A largely helical protein surface that mixes hydrophobic and charged side chains poses a double problem: a binder has to cover the nonpolar patches without stranding the polar groups around them. Here that surface belongs to a MarR family winged helix-turn-helix transcriptional regulator from Longimicrobium sp., and the binder is an antibody Fv. All structures and effects on binding below are inferred by computation, not observed in experiments.

Target sequence: MNEPVTRSVSLPVSPEQRAAVALGRVVHRTMYRMEQLLKPYGLTPTQYNVLRILNGAGAEGLCGTDIGGRLLSPVPDMTRLLDRMAEAGLLVRERDPRQRRLVRARLTDAGRQMLLDTTPVVDGLHKQQFRRFAPEQVEMLRSLLELFDDSESPAAA

Starting Fv: VH: QVQLQQSGPELVKPGASVKISCKASGYDFTDYLMNWVKQRPGQGLEWIGRILPEFGLANYSEKFKGKATLTADKSSSTAYMHLSSLTSVDSAVYFCARFGVSRKGGLYIDYWGQGTSVTVSS VL: DILLTQSPAILSVSPGERVSLSCRASQSVSESLHWYQQRTNGSPRPLIKYASTLDSGIPSRFSGSGSGTDFTLNINSVESEDIADYFCQQRGGGLATFGAGTKLELK

In silico complex, binder last:
Amino acid sequence: MNEPVTRSVSLPVSPEQRAAVALGRVVHRTMYRMEQLLKPYGLTPTQYNVLRILNGAGAEGLCGTDIGGRLLSPVPDMTRLLDRMAEAGLLVRERDPRQRRLVRARLTDAGRQMLLDTTPVVDGLHKQQFRRFAPEQVEMLRSLLELFDDSESPAAA
Amino acid sequence: QVQLQQSGPELVKPGASVKISCKASGYDFTDYLMNWVKQRPGQGLEWIGRILPEFGLANYSEKFKGKATLTADKSSSTAYMHLSSLTSVDSAVYFCARFGVSRKGGLYIDYWGQGTSVTVSS
Amino acid sequence: DILLTQSPAILSVSPGERVSLSCRASQSVSESLHWYQQRTNGSPRPLIKYASTLDSGIPSRFSGSGSGTDFTLNINSVESEDIADYFCQQRGGGLATFGAGTKLELK
Repeated sequence: MNEPVTRSVSLPVSPEQRAAVALGRVVHRTMYRMEQLLKPYGLTPTQYNVLRILNGAGAEGLCGTDIGGRLLSPVPDMTRLLDRMAEAGLLVRERDPRQRRLVRARLTDAGRQMLLDTTPVVDGLHKQQFRRFAPEQVEMLRSLLELFDDSESPAAA
Repeated sequence: QVQLQQSGPELVKPGASVKISCKASGYDFTDYLMNWVKQRPGQGLEWIGRILPEFGLANYSEKFKGKATLTADKSSSTAYMHLSSLTSVDSAVYFCARFGVSRKGGLYIDYWGQGTSVTVSS
Repeated sequence: DILLTQSPAILSVSPGERVSLSCRASQSVSESLHWYQQRTNGSPRPLIKYASTLDSGIPSRFSGSGSGTDFTLNINSVESEDIADYFCQQRGGGLATFGAGTKLELK
């Protein structure tokens, strides 16, 4: 029968485990603060990133799979996300004239204006978050996180 | 019911400073941007800047950098504008104004304060 | 900065007339152009948002049109309570800007 244990088991905590917990906490807090930052604009962090991605793509736009591949994390229903953003007037969705089953998203002037409104405050938040760091520490952190990200990549097929 | 209640009129001498308050009620203060707008007598509207109350992050029109400082107190739901080194051109009515969020993915000013008159006289 | 040019600066009208107020942007603002009414000694109030959508409680004699750079505010049949200053507003580069306004007055 499963009964509660009567005493704790000593479980040593490795430096890797401490680092993983710290990383998770920082990611969680950073996303929460970004949500608070963008709420007055009626945006989610994912929607903001879609605007950034589409701005970089220019007038040609991108299909949903290309947008999804460029986001920081998977989106369960990309079509629903893009439809909501189109309903808000931030982008338009059109069938690709060359491949009719593909639907491309393009940034509208309203979406570009929203990006212009929000990008300076996003930059301000990042500057506040790193205010205790010297520039070389910020660069070191970036390089260490990219090293971690590379080690998580699947083996080349 | 959204309300923006501003502090009363100010009569000050050149070189002085003034701090204008804007108390918000009827909504979550930190969920919206707060703008400040200047209007000289018989003149149009000039945008001074905006603040994100949750973060204290402010952006300013270039004309008002060094003149205006925007702050917010989340606990009292009050936005503030400090105007420094006042001269006669600073005599105006100053409004706080909230950016509303639209389903069309944009911002527009949906509520205005009643205005605060600042008169700089020698 | 995106400049908004309003014309005419002053418009004298009689009650019942149809009037049109112009706002031109120096660059495209799509539909992100808003109109405010300010009566004498009053605060501005929202009138039309996103070029053509009437704000809550605004009489149907008001309408707005335009997209891109050229925008129009129409008052189908002017009433004495419509005597006010009218301002257009947009955001460019993360900054808001206003037109200089049109003063609507009675003859």

Numbering runs sequentially along each chain. Antibody residues are labelled heavy or light, and all others belong to the target.

At the start, heavy L33, L52 and F55 cover a patch that includes L37, P40, Y41 and L125. Around it, heavy D31 forms a salt bridge with K39, heavy E54 with R33, and light R91 with D117. The starting Fv is the first running best.

## Step 1: heavy T30Y

With heavy T30Y in CDR-H1, predicted affinity falls. The threonine only grazes P40, and the much larger tyrosine does no more, so the ring finds no new surface to cover. Heavy E54 also stops resting against Q36, though these small changes do not clearly explain the drop.

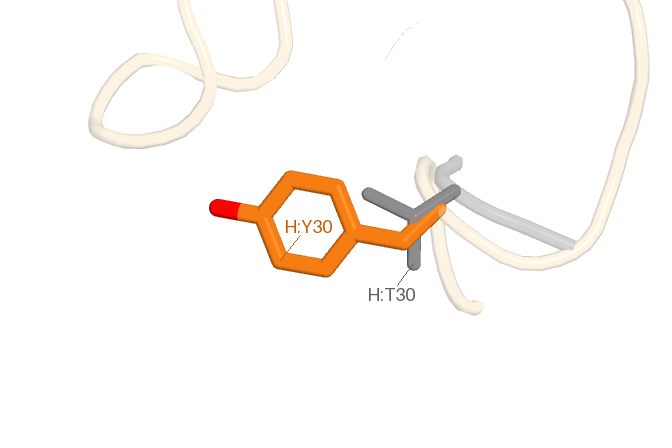
Heavy T30Y, with no target residue near enough to draw; close-ups show the old side chain in gray, the new in orange and target residues in blue. Each close-up shows one of several predicted models, with close polar atoms joined by dashes; the text counts only contacts that most of the models share.

## Step 2: heavy R50K

Heavy R50K in CDR-H2 leaves predicted affinity about level. The arginine donates a hydrogen bond to the backbone of D117, whereas lysine forms a salt bridge with its side chain. Heavy V101 loses contact with P40. One polar interaction seems to substitute for another, and the running best keeps arginine.

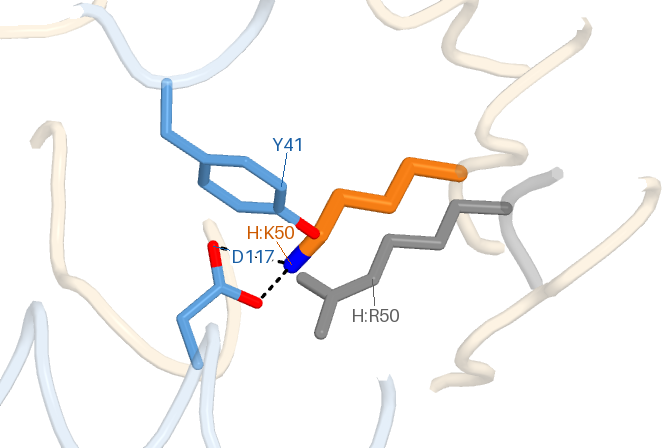
Heavy R50K with target Y41 and D117.

## Step 3: heavy D31G

Predicted affinity falls when heavy D31G removes a side chain from CDR-H1. The aspartate lies against K39 and pairs with its charge, while glycine merely brushes P40. The pose shifts, and CDR-H2 trades several contacts for others. The salt bridge probably helps hold the antibody in position, so aspartate stays.

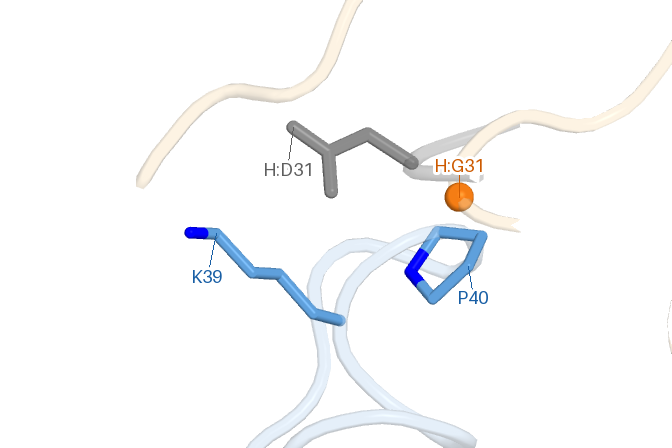
Heavy D31G with target K39 and P40.

## Step 4: heavy L33Y

The CDR-H1 mutation heavy L33Y makes predicted affinity fall sharply. Leucine fits against P40 and Y41, but with tyrosine the complex cannot be modelled reliably. A likely reason is that a long, rigid ring does not fit the space that the branched leucine fills.

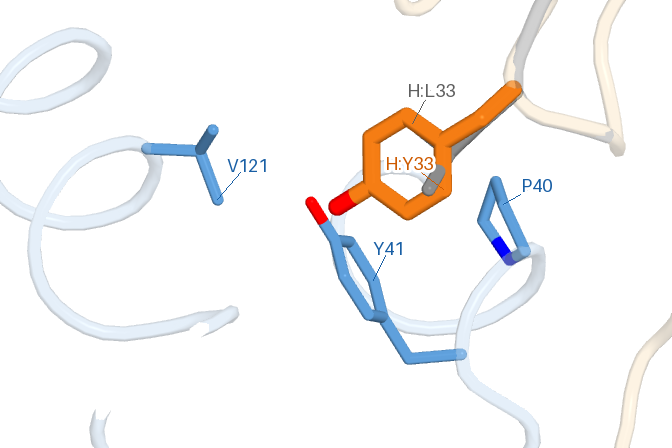
Heavy L33Y, laid onto the earlier design's pose, with target P40, Y41 and V121.

## Step 5: heavy L57I

Predicted affinity holds steady after heavy L57I in CDR-H2. Leucine lies over G124, where the lack of a side chain lets it approach the helix closely. Isoleucine instead makes only glancing contact with L37 and V121. The exact branching appears to matter little here, and leucine is retained.

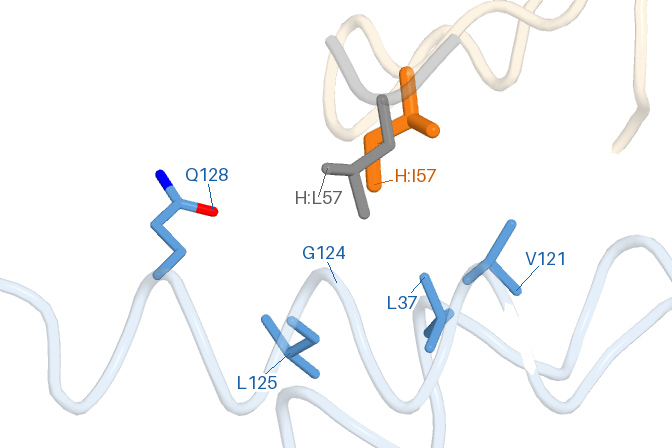
Heavy L57I with target L37, V121, G124, L125 and Q128.

## Step 6: heavy G105F

With heavy G105F in CDR-H3, predicted affinity rises. Glycine sits at the fringe of A88, L90 and M114. Phenylalanine settles against A110, Q113 and M114, and its backbone hydrogen-bonds to that of A88, although heavy L107 loses contact with Y41.

Having a side chain here may both cover more of the target and restrain a loop that glycine leaves flexible. This variant becomes the running best.

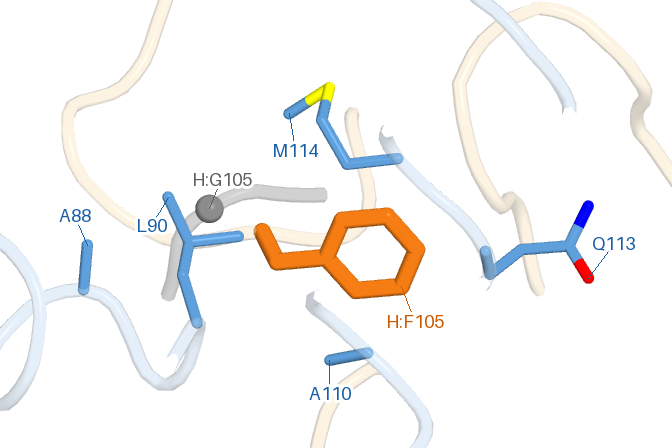
Heavy G105F with target A88, L90, A110, Q113 and M114.

## Step 7: heavy D31M

Heavy D31M, back in CDR-H1, makes predicted affinity fall. The salt bridge to K39 disappears, and methionine lies against L37 in a different pose. Glycine and methionine differ greatly in size, yet both move the antibody, which points to the missing negative charge as the common cause.

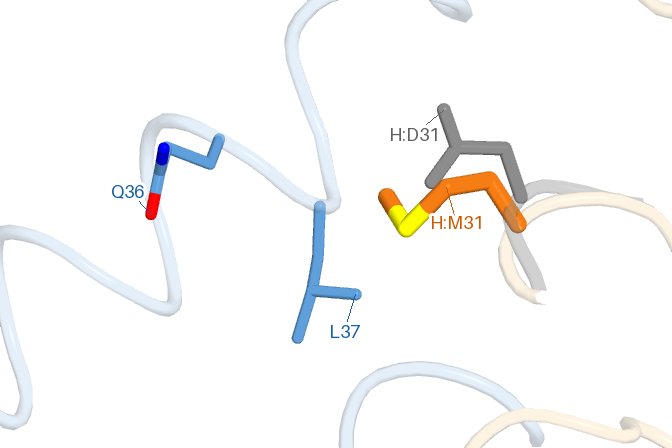
Heavy D31M, with the old binder laid onto the new pose, beside target Q36 and L37.

## Step 8: heavy K104R

There is little change in predicted affinity with heavy K104R in CDR-H3. Both side chains are positive, and both only skim A88. Heavy L52 gains contact with P40 and heavy E54 with R33, to no net benefit. The position seems peripheral, and lysine stays.

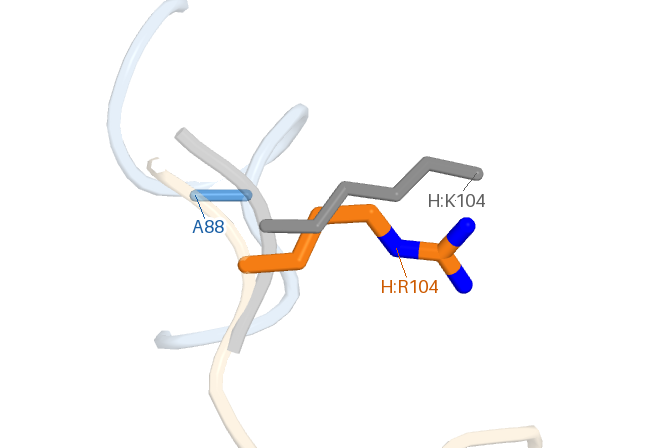
Heavy K104R with target A88.

## Step 9: heavy E54N

Heavy E54N in CDR-H2 leaves predicted affinity much as it was. The glutamate's salt bridge with R33 is lost, asparagine makes only faint contact with Q36, and heavy L52 picks up P40. This charge pair seems more dispensable than the one at K39, perhaps because water competes for it. The mutation is not carried forward.

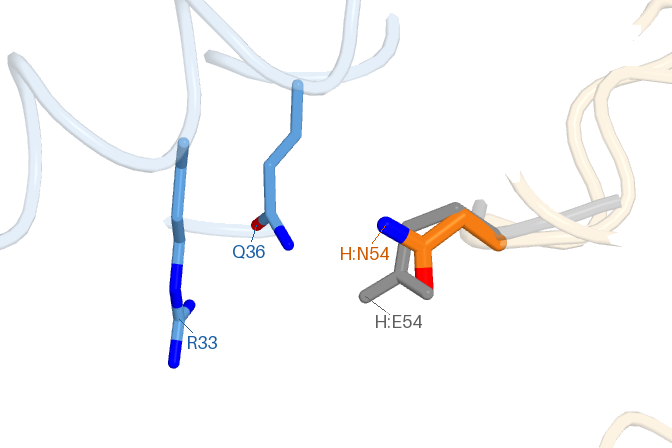
Heavy E54N with target R33 and Q36.

## Step 10: heavy L33F

Predicted affinity falls steeply with heavy L33F in CDR-H1. As with tyrosine, the leucine's fit against P40 and Y41 gives way to a complex with no dependable placement. Phenylalanine has no hydroxyl, so the bulk and shape of the ring are the likelier problem in both variants.

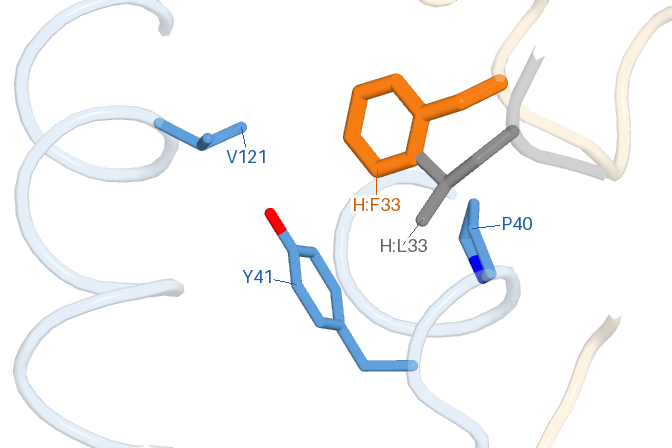
Heavy L33F with target P40, Y41 and V121.

## Step 11: heavy F105A

After heavy F105A in CDR-H3, predicted affinity is essentially unchanged. Alanine still reaches Q113 and M114 but gives up A110 and the backbone hydrogen bond with A88. Heavy L57 moves from V121 to Q128, and heavy L52 loses Y41.

The gain in step 6 therefore seems to owe more to replacing glycine than to adding a ring. Phenylalanine remains in the running best.

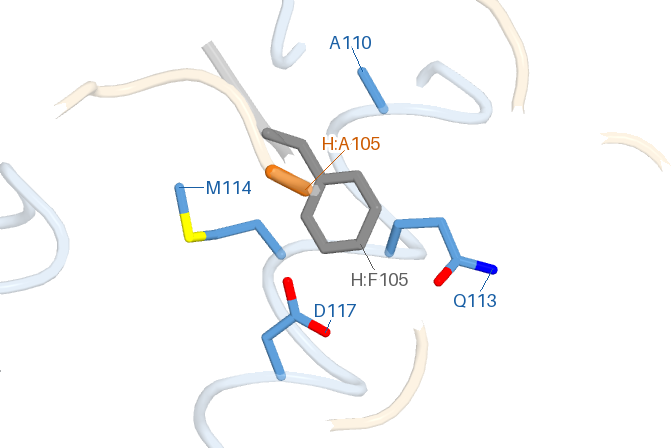
Heavy F105A, with the old binder laid onto the new pose, beside target A110, Q113, M114 and D117.

## Step 12: light G92A

Light G92A adds a methyl group to CDR-L3, and predicted affinity falls. Glycine lightly contacts Q113 and D117, alanine only Q113, and heavy L52 exchanges Y41 for P40. These differences explain little. The loop may need a backbone shape that comes easily only to glycine, which is kept.

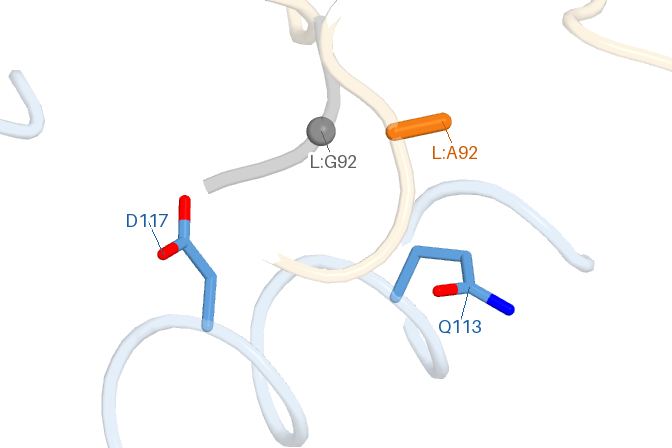
Light G92A with target Q113 and D117.

## Step 13: light L95Y

Predicted affinity stays level with light L95Y, also in CDR-L3. Neither residue makes lasting contact with the target, so the ring and hydroxyl apparently have nothing to engage. Heavy L52 again swaps Y41 for P40, suggesting that this swap alone says little about the outcome. The running best is unchanged.

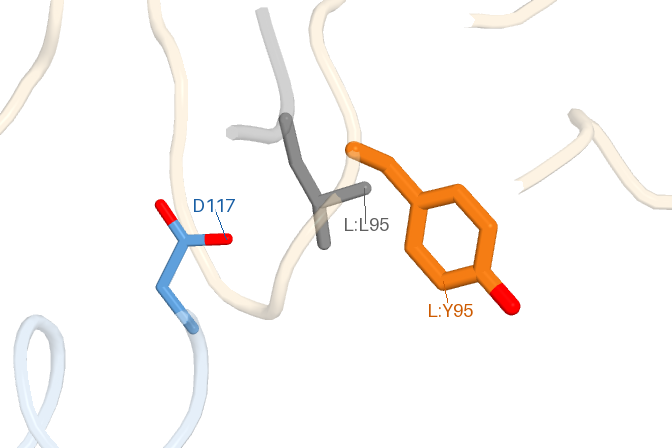
Light L95Y with target D117.

## Step 14: heavy F55K

Heavy F55K in CDR-H2 brings a large fall in predicted affinity. Phenylalanine nestles among R33, Q36, L37 and L125, with its backbone hydrogen-bonded to Q128. The lysine variant yields no trustworthy model of the complex. It probably suffers twice, by losing a broad hydrophobic face and by bringing a positive charge near R33 and the two leucines.

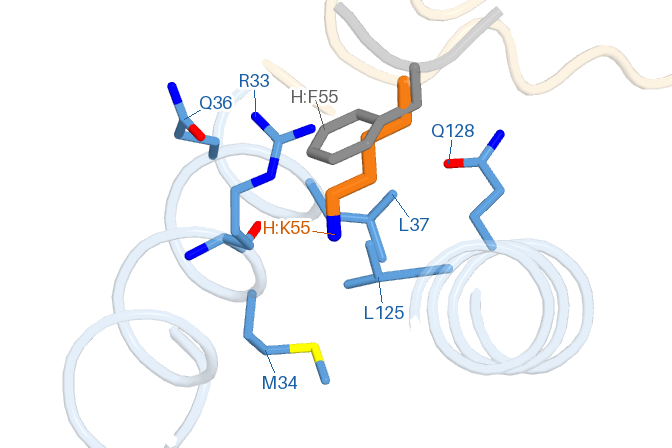
Heavy F55K, laid onto the earlier design's pose, with target R33, M34, Q36, L37, L125 and Q128.

## Step 15: heavy L107M

With heavy L107M in CDR-H3, predicted affinity hardly moves. Leucine only brushes P40, while the more flexible methionine reaches Y41. Heavy L52 meanwhile leaves Y41 for P40, so the hydrophobic contact looks redistributed more than increased. Leucine stays.

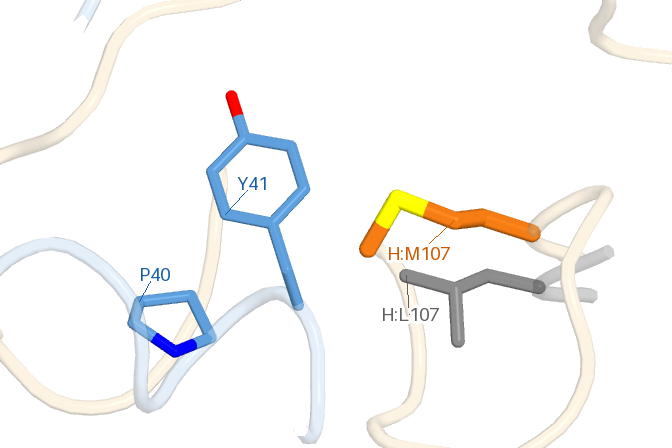
Heavy L107M with target P40 and Y41.

## Step 16: heavy L52H

Predicted affinity rises with heavy L52H in CDR-H2. Leucine offers only nonpolar contact, with L37 and Y41. Histidine lies against L37 and P40 and hydrogen-bonds to the backbone of Q36 and L37, while heavy L107 regains Y41.

Proline has no backbone NH to donate, so P40 can leave a carbonyl in the preceding helical turn unpaired. Histidine plausibly satisfies that exposed backbone while still covering the patch. This variant becomes the running best.

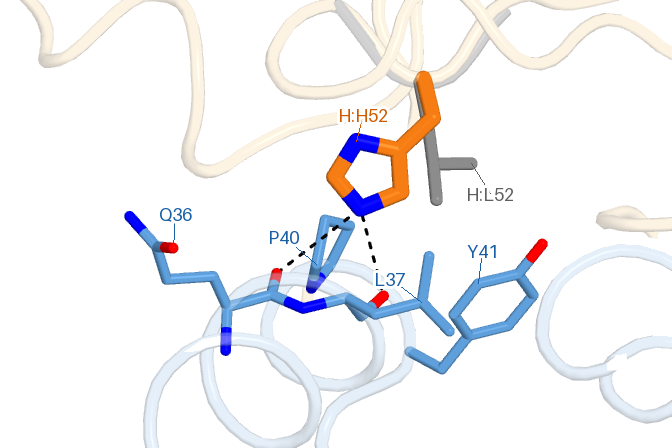
Heavy L52H with target Q36, L37, P40 and Y41.

## Step 17: heavy F105A

Heavy F105A in CDR-H3, now alongside heavy H52, leaves predicted affinity about the same. Contact with A110 and the backbone bond with A88 give way to contact with Q113 and M114. Hydrogen bonds from heavy R50 to Y41 and from heavy H52 to the Q36 backbone also disappear, at no evident cost. The ring again seems optional, but the running best keeps it.

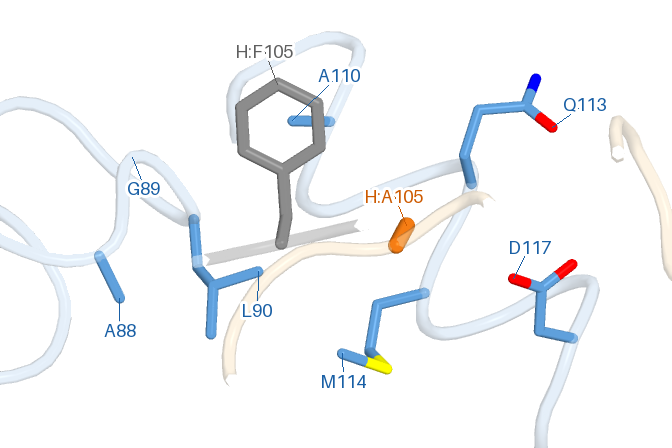
Heavy F105A with target A88, G89, L90, A110, Q113, M114 and D117.

## The resulting design

The best design overall carries heavy G105F and heavy L52H. Its predicted affinity is far above that of the starting Fv, and its interface is modelled with confidence. Besides the contacts at the mutated positions, it has a salt bridge between heavy R103 and E87 and a hydrogen bond from the backbone of light G94 to D117.

Final Fv: VH: QVQLQQSGPELVKPGASVKISCKASGYDFTDYLMNWVKQRPGQGLEWIGRIHPEFGLANYSEKFKGKATLTADKSSSTAYMHLSSLTSVDSAVYFCARFGVSRKFGLYIDYWGQGTSVTVSS VL: DILLTQSPAILSVSPGERVSLSCRASQSVSESLHWYQQRTNGSPRPLIKYASTLDSGIPSRFSGSGSGTDFTLNINSVESEDIADYFCQQRGGGLATFGAGTKLELK

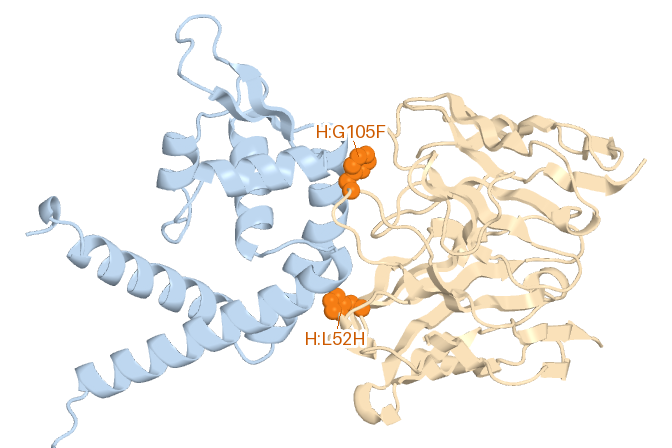
The whole final complex, with the target in pale blue, the binder in pale orange and the side chains that differ from the start as orange spheres.

## What this target wants

The predictions favor an interface carried mainly by the heavy chain and centred on the target's stretch from R33 to Y41. They favor leucine at heavy 33 against P40 and Y41, phenylalanine at heavy 55 against L37 and L125, and aspartate at heavy 31 opposite K39. At heavy 52 they prefer histidine, which combines surface contact with hydrogen bonding to the target's backbone. Heavy 105, near A110, Q113 and M114, appears to want a side chain, though alanine serves about as well as phenylalanine.

The substitutions tried at heavy 50, 54, 57, 104 and 107 and at light 95 are tolerated without predicted gain. The predictions argue most strongly against an aromatic ring at heavy 33 or lysine at heavy 55. They also disfavor removing the charge at heavy 31, placing tyrosine at heavy 30, or replacing the glycine at light 92 even with alanine.